Reading a NifU C-terminal domain surface through nanobody variants

The chemical problem here is a mixed surface. The target is the C-terminal domain of a bacterial NifU-type protein from the NIF system, which assembles iron-sulfur clusters. The binder is a nanobody. Its site on the target is mostly helical and offers greasy residues (V25, P27, V30, L66, V70) beside polar and charged ones (H28, D32, Q73, K76). A binder has to cover the first group without leaving the second badly matched. Everything below, structures and rankings alike, is computed; nothing has been measured in a laboratory.

Target sequence: MKKLKGPVARGEELKKKVLAGLDKVRPHLVADGGDVELVEIDEERMVVKVRLTGACGGCPSASMTLKSGVEAQVRKAAPEIEGVEPV
Starting nanobody sequence: QVQLVESGGGLVQAGGSLRLSCAASGRMNPNVKYGWFRQAPGKERDIVAAINEGSTHAYYADSVKGRFTISRDNAKNTVYLQMNSLKPEDTAVYYCNAWGWEPGYGVQHGSWGQGTQVTVSS

Here is the predicted structure of the unmutated complex.
């Protein structure tokens, strides 16, 4: 929980930060034949819901690694976010 | 440590073509992606194109899709960027870099080289 910095972003301000984080990671996913789409931000839980598409190179464990890396990148841009979940 | 040296830049008229090269001082890491980035004066360095480890997939920024092609030749330790139908908006210093993914940390880069200047005149 990172609540020691000024007001916590919500609404459109939070969405802009989350999208900025996703934009940083999308080129890497596309270079592997995949993509990521923002579906929803659950502001009650501070969780971002995304859709991961395309191939992960056929390795199921790579999907969990991609989720962890996507989450890290989003949280750099939006520290208010607690996690990222696939839908 | 592998050093990357960009070359192939220059002055070209709009509509022209250039081919950039990114030569490694030693064996390129076959298990990482490589990317081309560019930085115009007063702007951030932005990714232009990237190619995966096996050269089976590539990313292109929307502004260059259909005009630029990235490729890599591991035997020659070189990454290329073929730039066609060049526009004045493509004017920038172009850089190449290793470009990786670290669980828990996200996207990571290697060290930046000097880059190669591309200038597209109208």
């Amino acid at each position: 929980m990172k609540k020691l910095k000024g007001p916590v972003a919500r609404g459109e301000e939070l969405k802009k930060k989350v999208l900025a984080g996703l934009d940083k990671v999308r080129p890497h996913l596309v270079a592997d034949g995949g993509d990521v789409e923002l579906v929803e931000i659950d502001e009650e839980r501070m969780v971002v819901k995304v859709r991961l598409t395309g191939a992960c190179g056929g390795c199921p464990s790579a999907s969990m690694t991609l989720k962890s890396g996507v989450e890290a990148q989003v949280r750099k841009a939006a520290p208010e976010i607690e996690g990222v979940e696939p839908v | 440590q592998v050093q990357l040296v960009e070359s192939g830049g220059g002055l070209v008229q709009a509509g022209g073509s250039l081919r950039l090269s990114c030569a490694a001082s030693g064996r390129m890491n076959p298990n990482v992606k490589y990317g081309w980035f560019r930085q115009a004066p007063g702007k951030e360095r932005d990714i232009v194109a990237a190619i995966n480890e096996g050269s089976t997939h590539a990313y292109y920024a929307d502004s260059v899709k259909g005009r630029f092609t990235i490729s890599r030749d591991n035997a020659k330790n070189t990454v290329y960027l073929q730039m066609n139908s060049l526009k004045p908006e493509d004017t920038a210093v172009y850089y190449c870099n290793a470009w990786g993914w670290e669980p828990g940390y996200g996207v990571q880069h290697g060290s930046w080289g000097q880059g190669t200047q591309v200038t597209v005149s109208s």

Numbering runs straight along each chain, not by an antibody scheme. In the starting model, the binder's K33 forms a salt bridge with the target's D32, and N52's side chain hydrogen-bonds to the backbone of A31. Y59 covers P27, V30 and A31. In the third loop, W99 and W101 lie over greasy residues and H28, while G104, Y105 and V107 hydrogen-bond through their own backbones to S68, K76 and Q73. Every variant carries two replacements, so blame or credit is usually shared.

1. The first variant, H57N/V107W, ranks far worse than the start, which stays the best design so far. H57 had rested on the target's A31, D32 and G33, and V107 on V25. With both replaced, the model no longer settles on a trustworthy placement. Tryptophan is much larger than valine, so crowding at 107 is one possible reason.

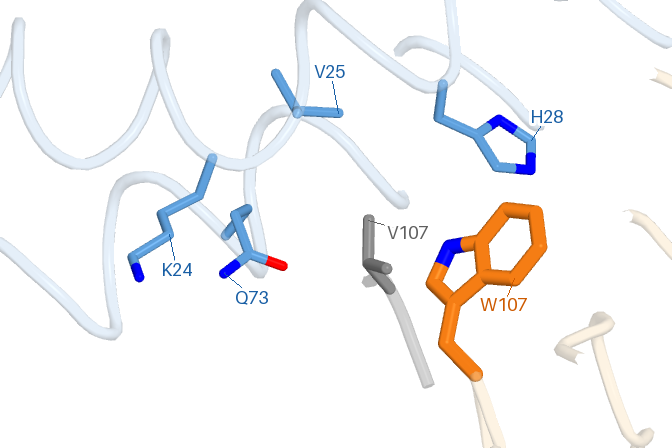
Close-up of V107W laid onto the earlier design's pose, near target residues K24, V25, H28 and Q73, with the old side chain gray, the new one orange and the target blue. These views use one predicted model apiece and draw its polar contacts as dashes; the text follows the consensus of the predictions, so the two can differ.

2. Y59S/G104L ranks far worse than the start, and neither replacement is kept. Y59 had covered the target's P27, V30 and A31, while G104 gave a backbone hydrogen bond to S68. The variant has no reliable pose to compare. Serine is probably too small and polar to replace tyrosine's cover over those greasy residues, though G104L may share the blame.

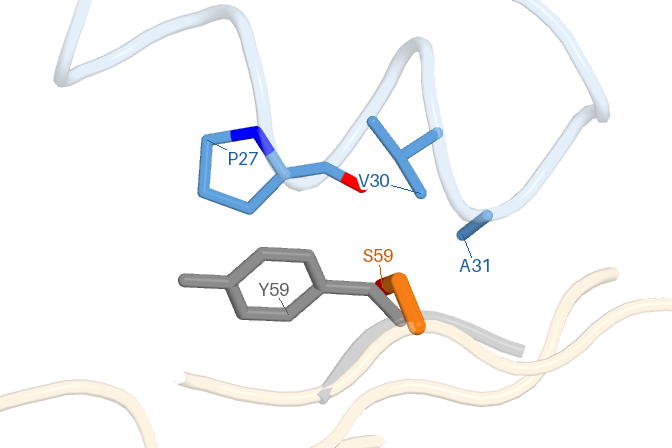
Close-up of Y59S laid onto the earlier design's pose, with target residues P27, V30 and A31.

3. K33L/A58F ranks far worse, again leaving the start in place. K33 had paired its positive charge with the target's D32 and also touched H28 and A31; A58 had only a faint contact with V30 and A31. The interface of the variant can't be modelled with confidence. Leucine carries no charge to answer D32, which likely hurts, but the added bulk of F58 is not ruled out.

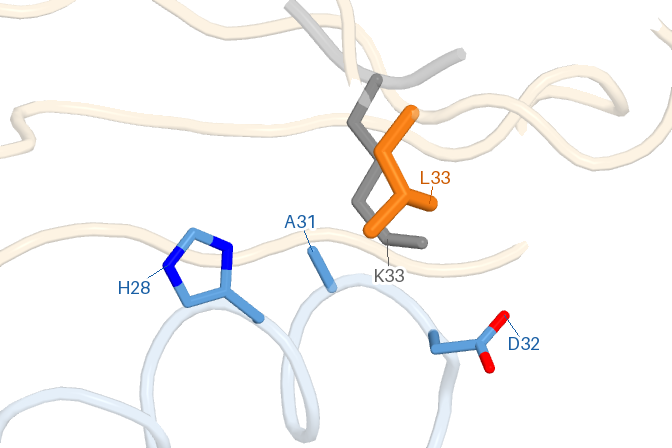
Close-up of K33L, with target residues H28, A31 and D32.

4. K33V/W99R ranks far worse than the start and is dropped. It removes the positive charge facing the target's D32 and puts a new one at 99, where tryptophan had lain against P27 and H28. No dependable placement comes out. The likeliest reading is a charge lost where it was useful and another gained beside a greasy proline.

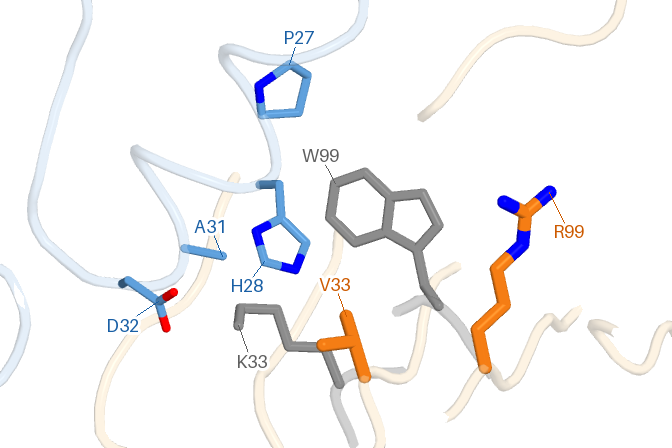
Close-up of K33V and W99R laid onto the earlier design's pose, with target residues P27, H28, A31 and D32.

5. K33R/Y59R ranks far worse too, so the start still leads. K33R keeps the positive charge near the target's D32, yet the modelled pose is still lost. Y59R swaps an aromatic ring for a charged chain over P27, V30 and A31, a plausible cause. The pair can't show whether arginine at 33 would be tolerated by itself.

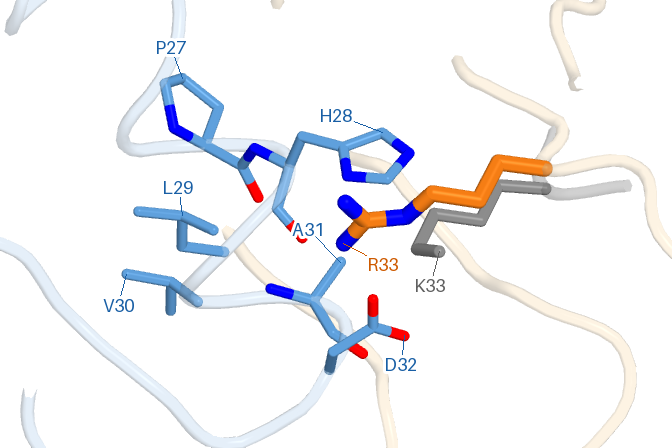
Close-up of K33R laid onto the earlier design's pose, with target residues P27, H28, L29, V30, A31 and D32.

6. H57R/Y59M ranks far worse than the start, which is unchanged. H57 had touched the target's A31, D32 and G33, and Y59 had covered P27, V30 and A31. Neither new contact can be read, because the predicted pose is unreliable. Methionine is greasy but not aromatic, so the missing ring at 59 may matter; the data don't separate it from H57R.

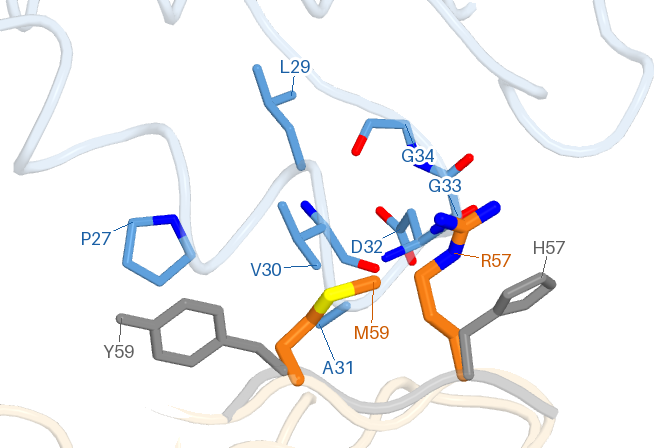
Close-up of Y59M and H57R laid onto the earlier design's pose, with target residues P27, L29, V30, A31, D32, G33 and G34.

7. H57S/W101N ranks far worse, and the start remains the reference. W101 had the broadest contact in the design, reaching the target's V25, H28, L66, G69 and V70. With N101 and S57 in place, the model finds no convincing arrangement. A small polar side chain is probably a poor substitute on that greasy patch, while H57S remains a possible contributor.

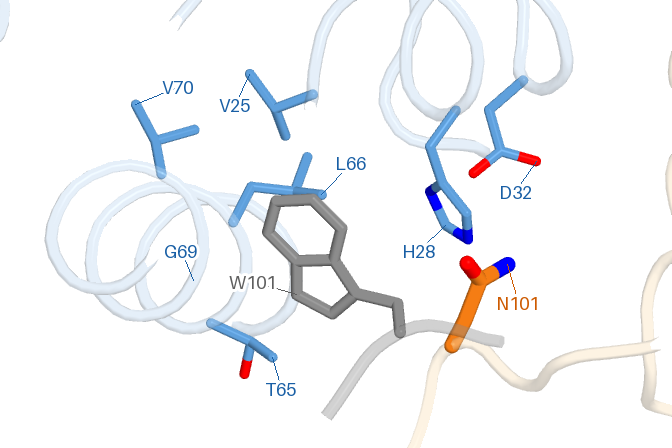
Close-up of W101N laid onto the earlier design's pose, with target residues V25, H28, D32, T65, L66, G69 and V70.

8. W99L/Y105K ranks far better than the start and becomes the best design so far, so both replacements are carried forward. L99 still rests on the target's H28 but gives up W99's contact with P27. K105 keeps the backbone hydrogen bond to K76 that Y105 had. The listed contacts don't explain so large a gain, and nothing shows which replacement brings it.

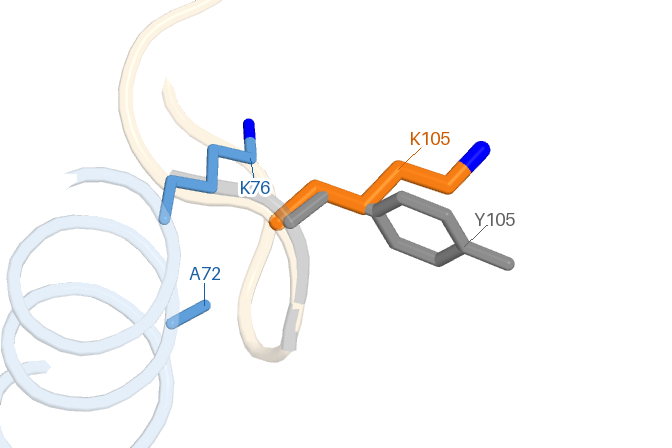
Close-up of Y105K, with target residues A72 and K76.

9. P103M/V107S, built on that new best, ranks worse and is not kept. P103 had rested on the target's T65; M103 has only a slight brush with H28. S107 holds no lasting contact, so V107's touch on V25 and its backbone hydrogen bond to Q73 both go, as does K105's to K76. Serine is smaller and more polar than valine, which probably suits V25 less.

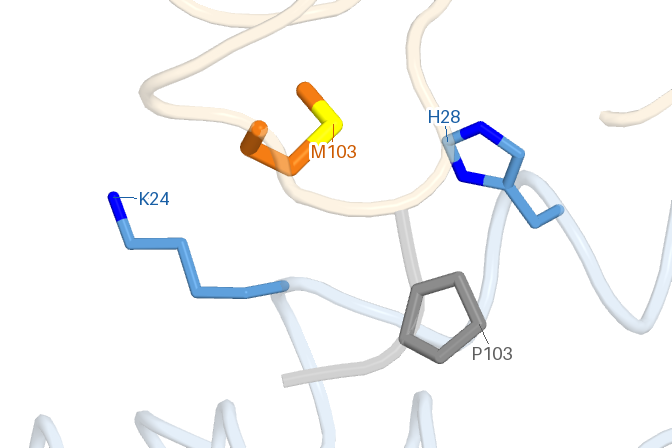
Close-up of P103M, with the old binder laid onto the new pose, near target residues K24 and H28.

10. W101F/G106R ranks far worse than the best design so far, which stands. F101 keeps most of tryptophan's contacts but loses the target's V70. R106 now lies against K76, and K105's backbone hydrogen bond to K76 disappears; V107 gains a contact with H28. Two positive charges side by side are a likely penalty, though W101F may add to it.

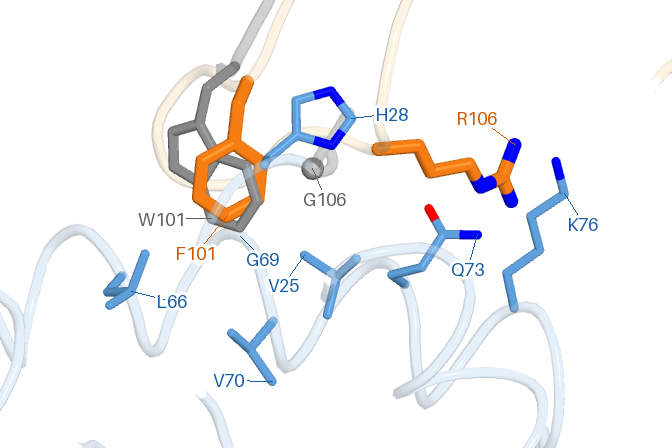
Close-up of W101F and G106R, with target residues V25, H28, L66, G69, V70, Q73 and K76.

11. Y59N/G106L ranks far worse, so neither replacement goes forward. In the current best, Y59 covers the target's P27 and V30, and G106 lies lightly near G69, A72 and Q73. The variant yields no pose worth interpreting. Asparagine is polar and lacks the ring, a probable mismatch for P27 and V30, but leucine's extra bulk at 106 could matter as well.

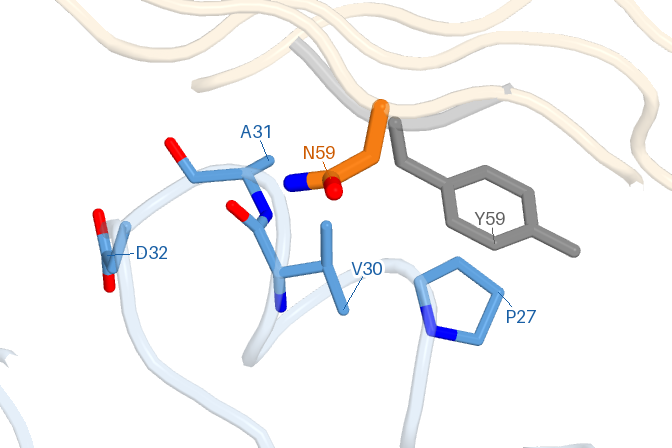
Close-up of Y59N laid onto the earlier design's pose, with target residues P27, V30, A31 and D32.

12. Y59L/G106T ranks far worse than the best design so far, which is retained. This time the side chain at 59 stays greasy, yet confidence in the modelled interface still collapses. Greasiness alone may therefore not be enough over the target's P27 and V30. G106T, which adds a side chain where glycine has none, keeps that from being a clean test.

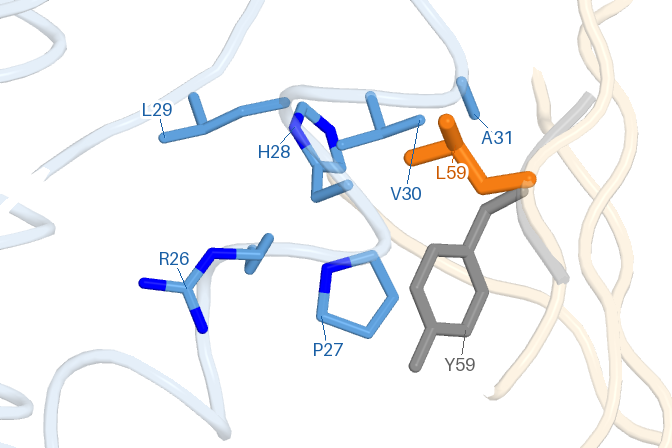
Close-up of Y59L laid onto the earlier design's pose, with target residues R26, P27, H28, L29, V30 and A31.

13. L99Q/G100N ranks far worse, leaving the best design as it was. L99 had rested on the target's H28, with G100 only grazing the same residue. Both replacements are polar and larger than glycine or less greasy than leucine, and the binder's placement becomes uncertain. Losing the greasy side chain at 99 is a reasonable suspect, not a proven one.

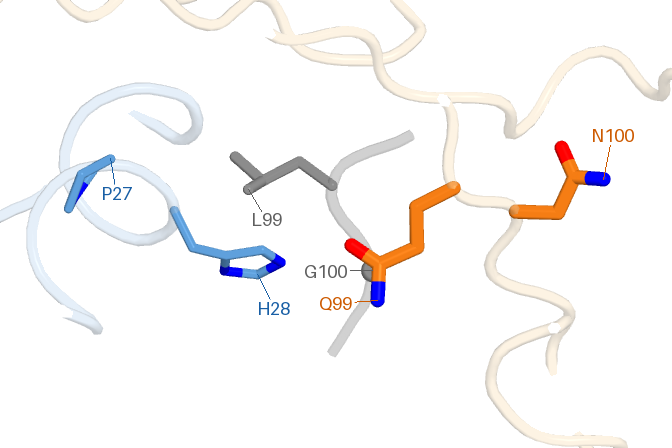
Close-up of L99Q and G100N laid onto the earlier design's pose, with target residues P27 and H28.

14. H57K/V107G ranks far worse and is set aside. H57 had touched the target's A31, D32 and G33, and V107 had covered V25. The new pose is too uncertain to say what K57 does near D32. Glycine has no side chain to cover V25, so V107G is a likely part of the problem.

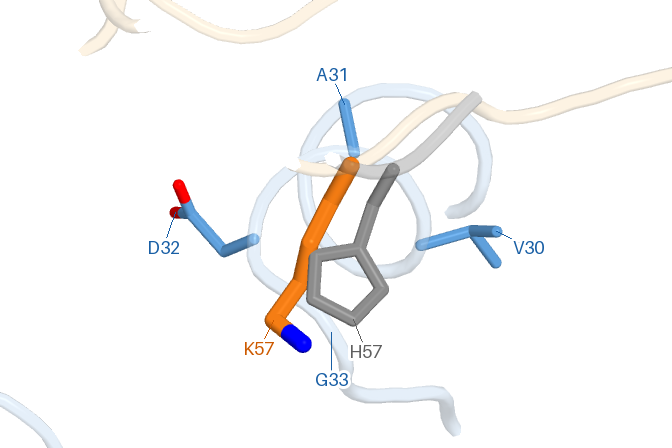
Close-up of H57K, with target residues V30, A31, D32 and G33.

15. I51V/G106F ranks worse than the best design so far, which holds its place. V51 loses a faint contact with the target's A31, while F106 gains one with Q73. Elsewhere, K33 leaves H28, W101 leaves V70 and P103 leaves T65. The bulky ring at 106 probably disturbs its neighbors more than its own new contact repays.

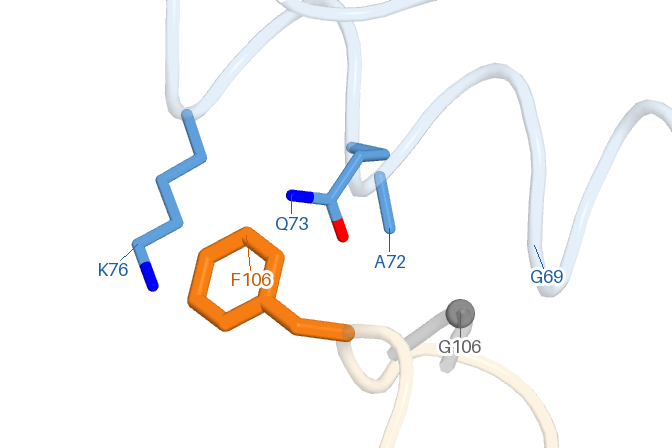
Close-up of G106F, with target residues G69, A72, Q73 and K76.

16. W101L/K105G ranks worse, and neither replacement is kept. L101 holds on to the target's V25, H28 and G69 but gives up L66 and V70. G105 keeps the backbone hydrogen bond to K76, and V107 picks up a contact with Q73. The smaller side chain at 101 covers less, but the contacts don't settle whether that or the loss of K105 costs the ranking.

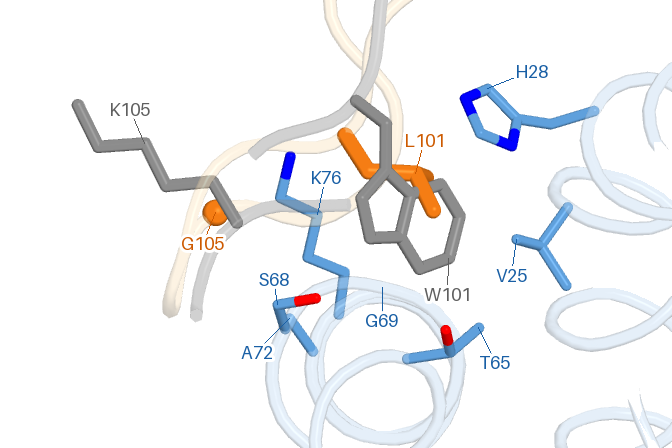
Close-up of W101L and K105G, with target residues V25, H28, T65, S68, G69, A72 and K76.

17. H57R/W101L ranks better than the best design so far and replaces it, with both replacements carried forward. R57 keeps the target's A31 and G33 but not D32, and L101 again covers V25, H28 and G69 without L66 or V70. Around them, N52 now packs against A31, L99 regains P27 and V107 reaches K24. Those added contacts may offset what the smaller L101 gives up.

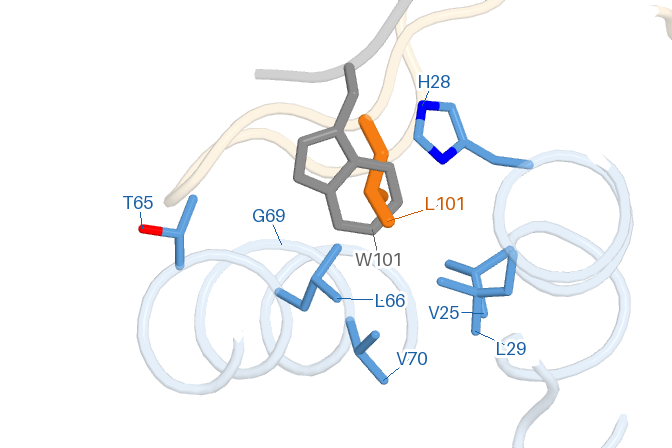
Close-up of W101L, with target residues V25, H28, L29, T65, L66, G69 and V70.

This last variant is the overall best, and it ranks far better than the start. It carries four replacements: H57R, W99L, W101L and Y105K.

Final nanobody sequence: QVQLVESGGGLVQAGGSLRLSCAASGRMNPNVKYGWFRQAPGKERDIVAAINEGSTRAYYADSVKGRFTISRDNAKNTVYLQMNSLKPEDTAVYYCNALGLEPGKGVQHGSWGQGTQVTVSS

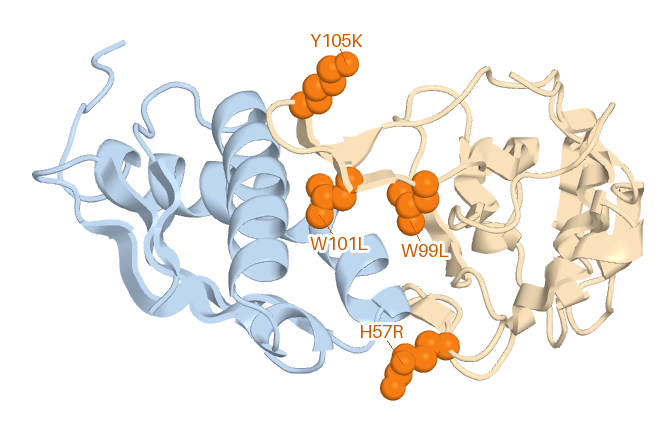
The whole final complex, with the target pale blue, the binder pale orange and the side chains that differ from the start shown as orange spheres.

What this target wants, as far as the predictions favor anything, is a greasy center with a positive charge at the D32 side. Position 33 favors lysine, which pairs with the target's D32; leucine, valine and even arginine all fall in their pairs. Position 59 favors tyrosine over P27 and V30, since small, polar, charged and plain greasy replacements all rank far worse, though never alone.

In the third loop, 99 favors leucine over glutamine, and arginine also fails there. Position 101 needs a greasy side chain: leucine serves in the final design, while asparagine goes with a collapse. W101L ranks worse beside K105G but better beside H57R, so its partner matters. Valine at 107 suits V25, and tryptophan, serine and glycine all do worse in their pairs. Glycine at 106 is best left alone, because four different side chains there all accompany a drop. G104 and P103 are also safer kept, on one paired test each.

Position 57 is less settled. Arginine is in the final design, yet it failed beside Y59M, and lysine failed beside V107G. Lysine at 105 arrived with a large gain that the contacts don't explain. One open question is the binder's E53, which still sits near D32 with the same negative charge and is never replaced.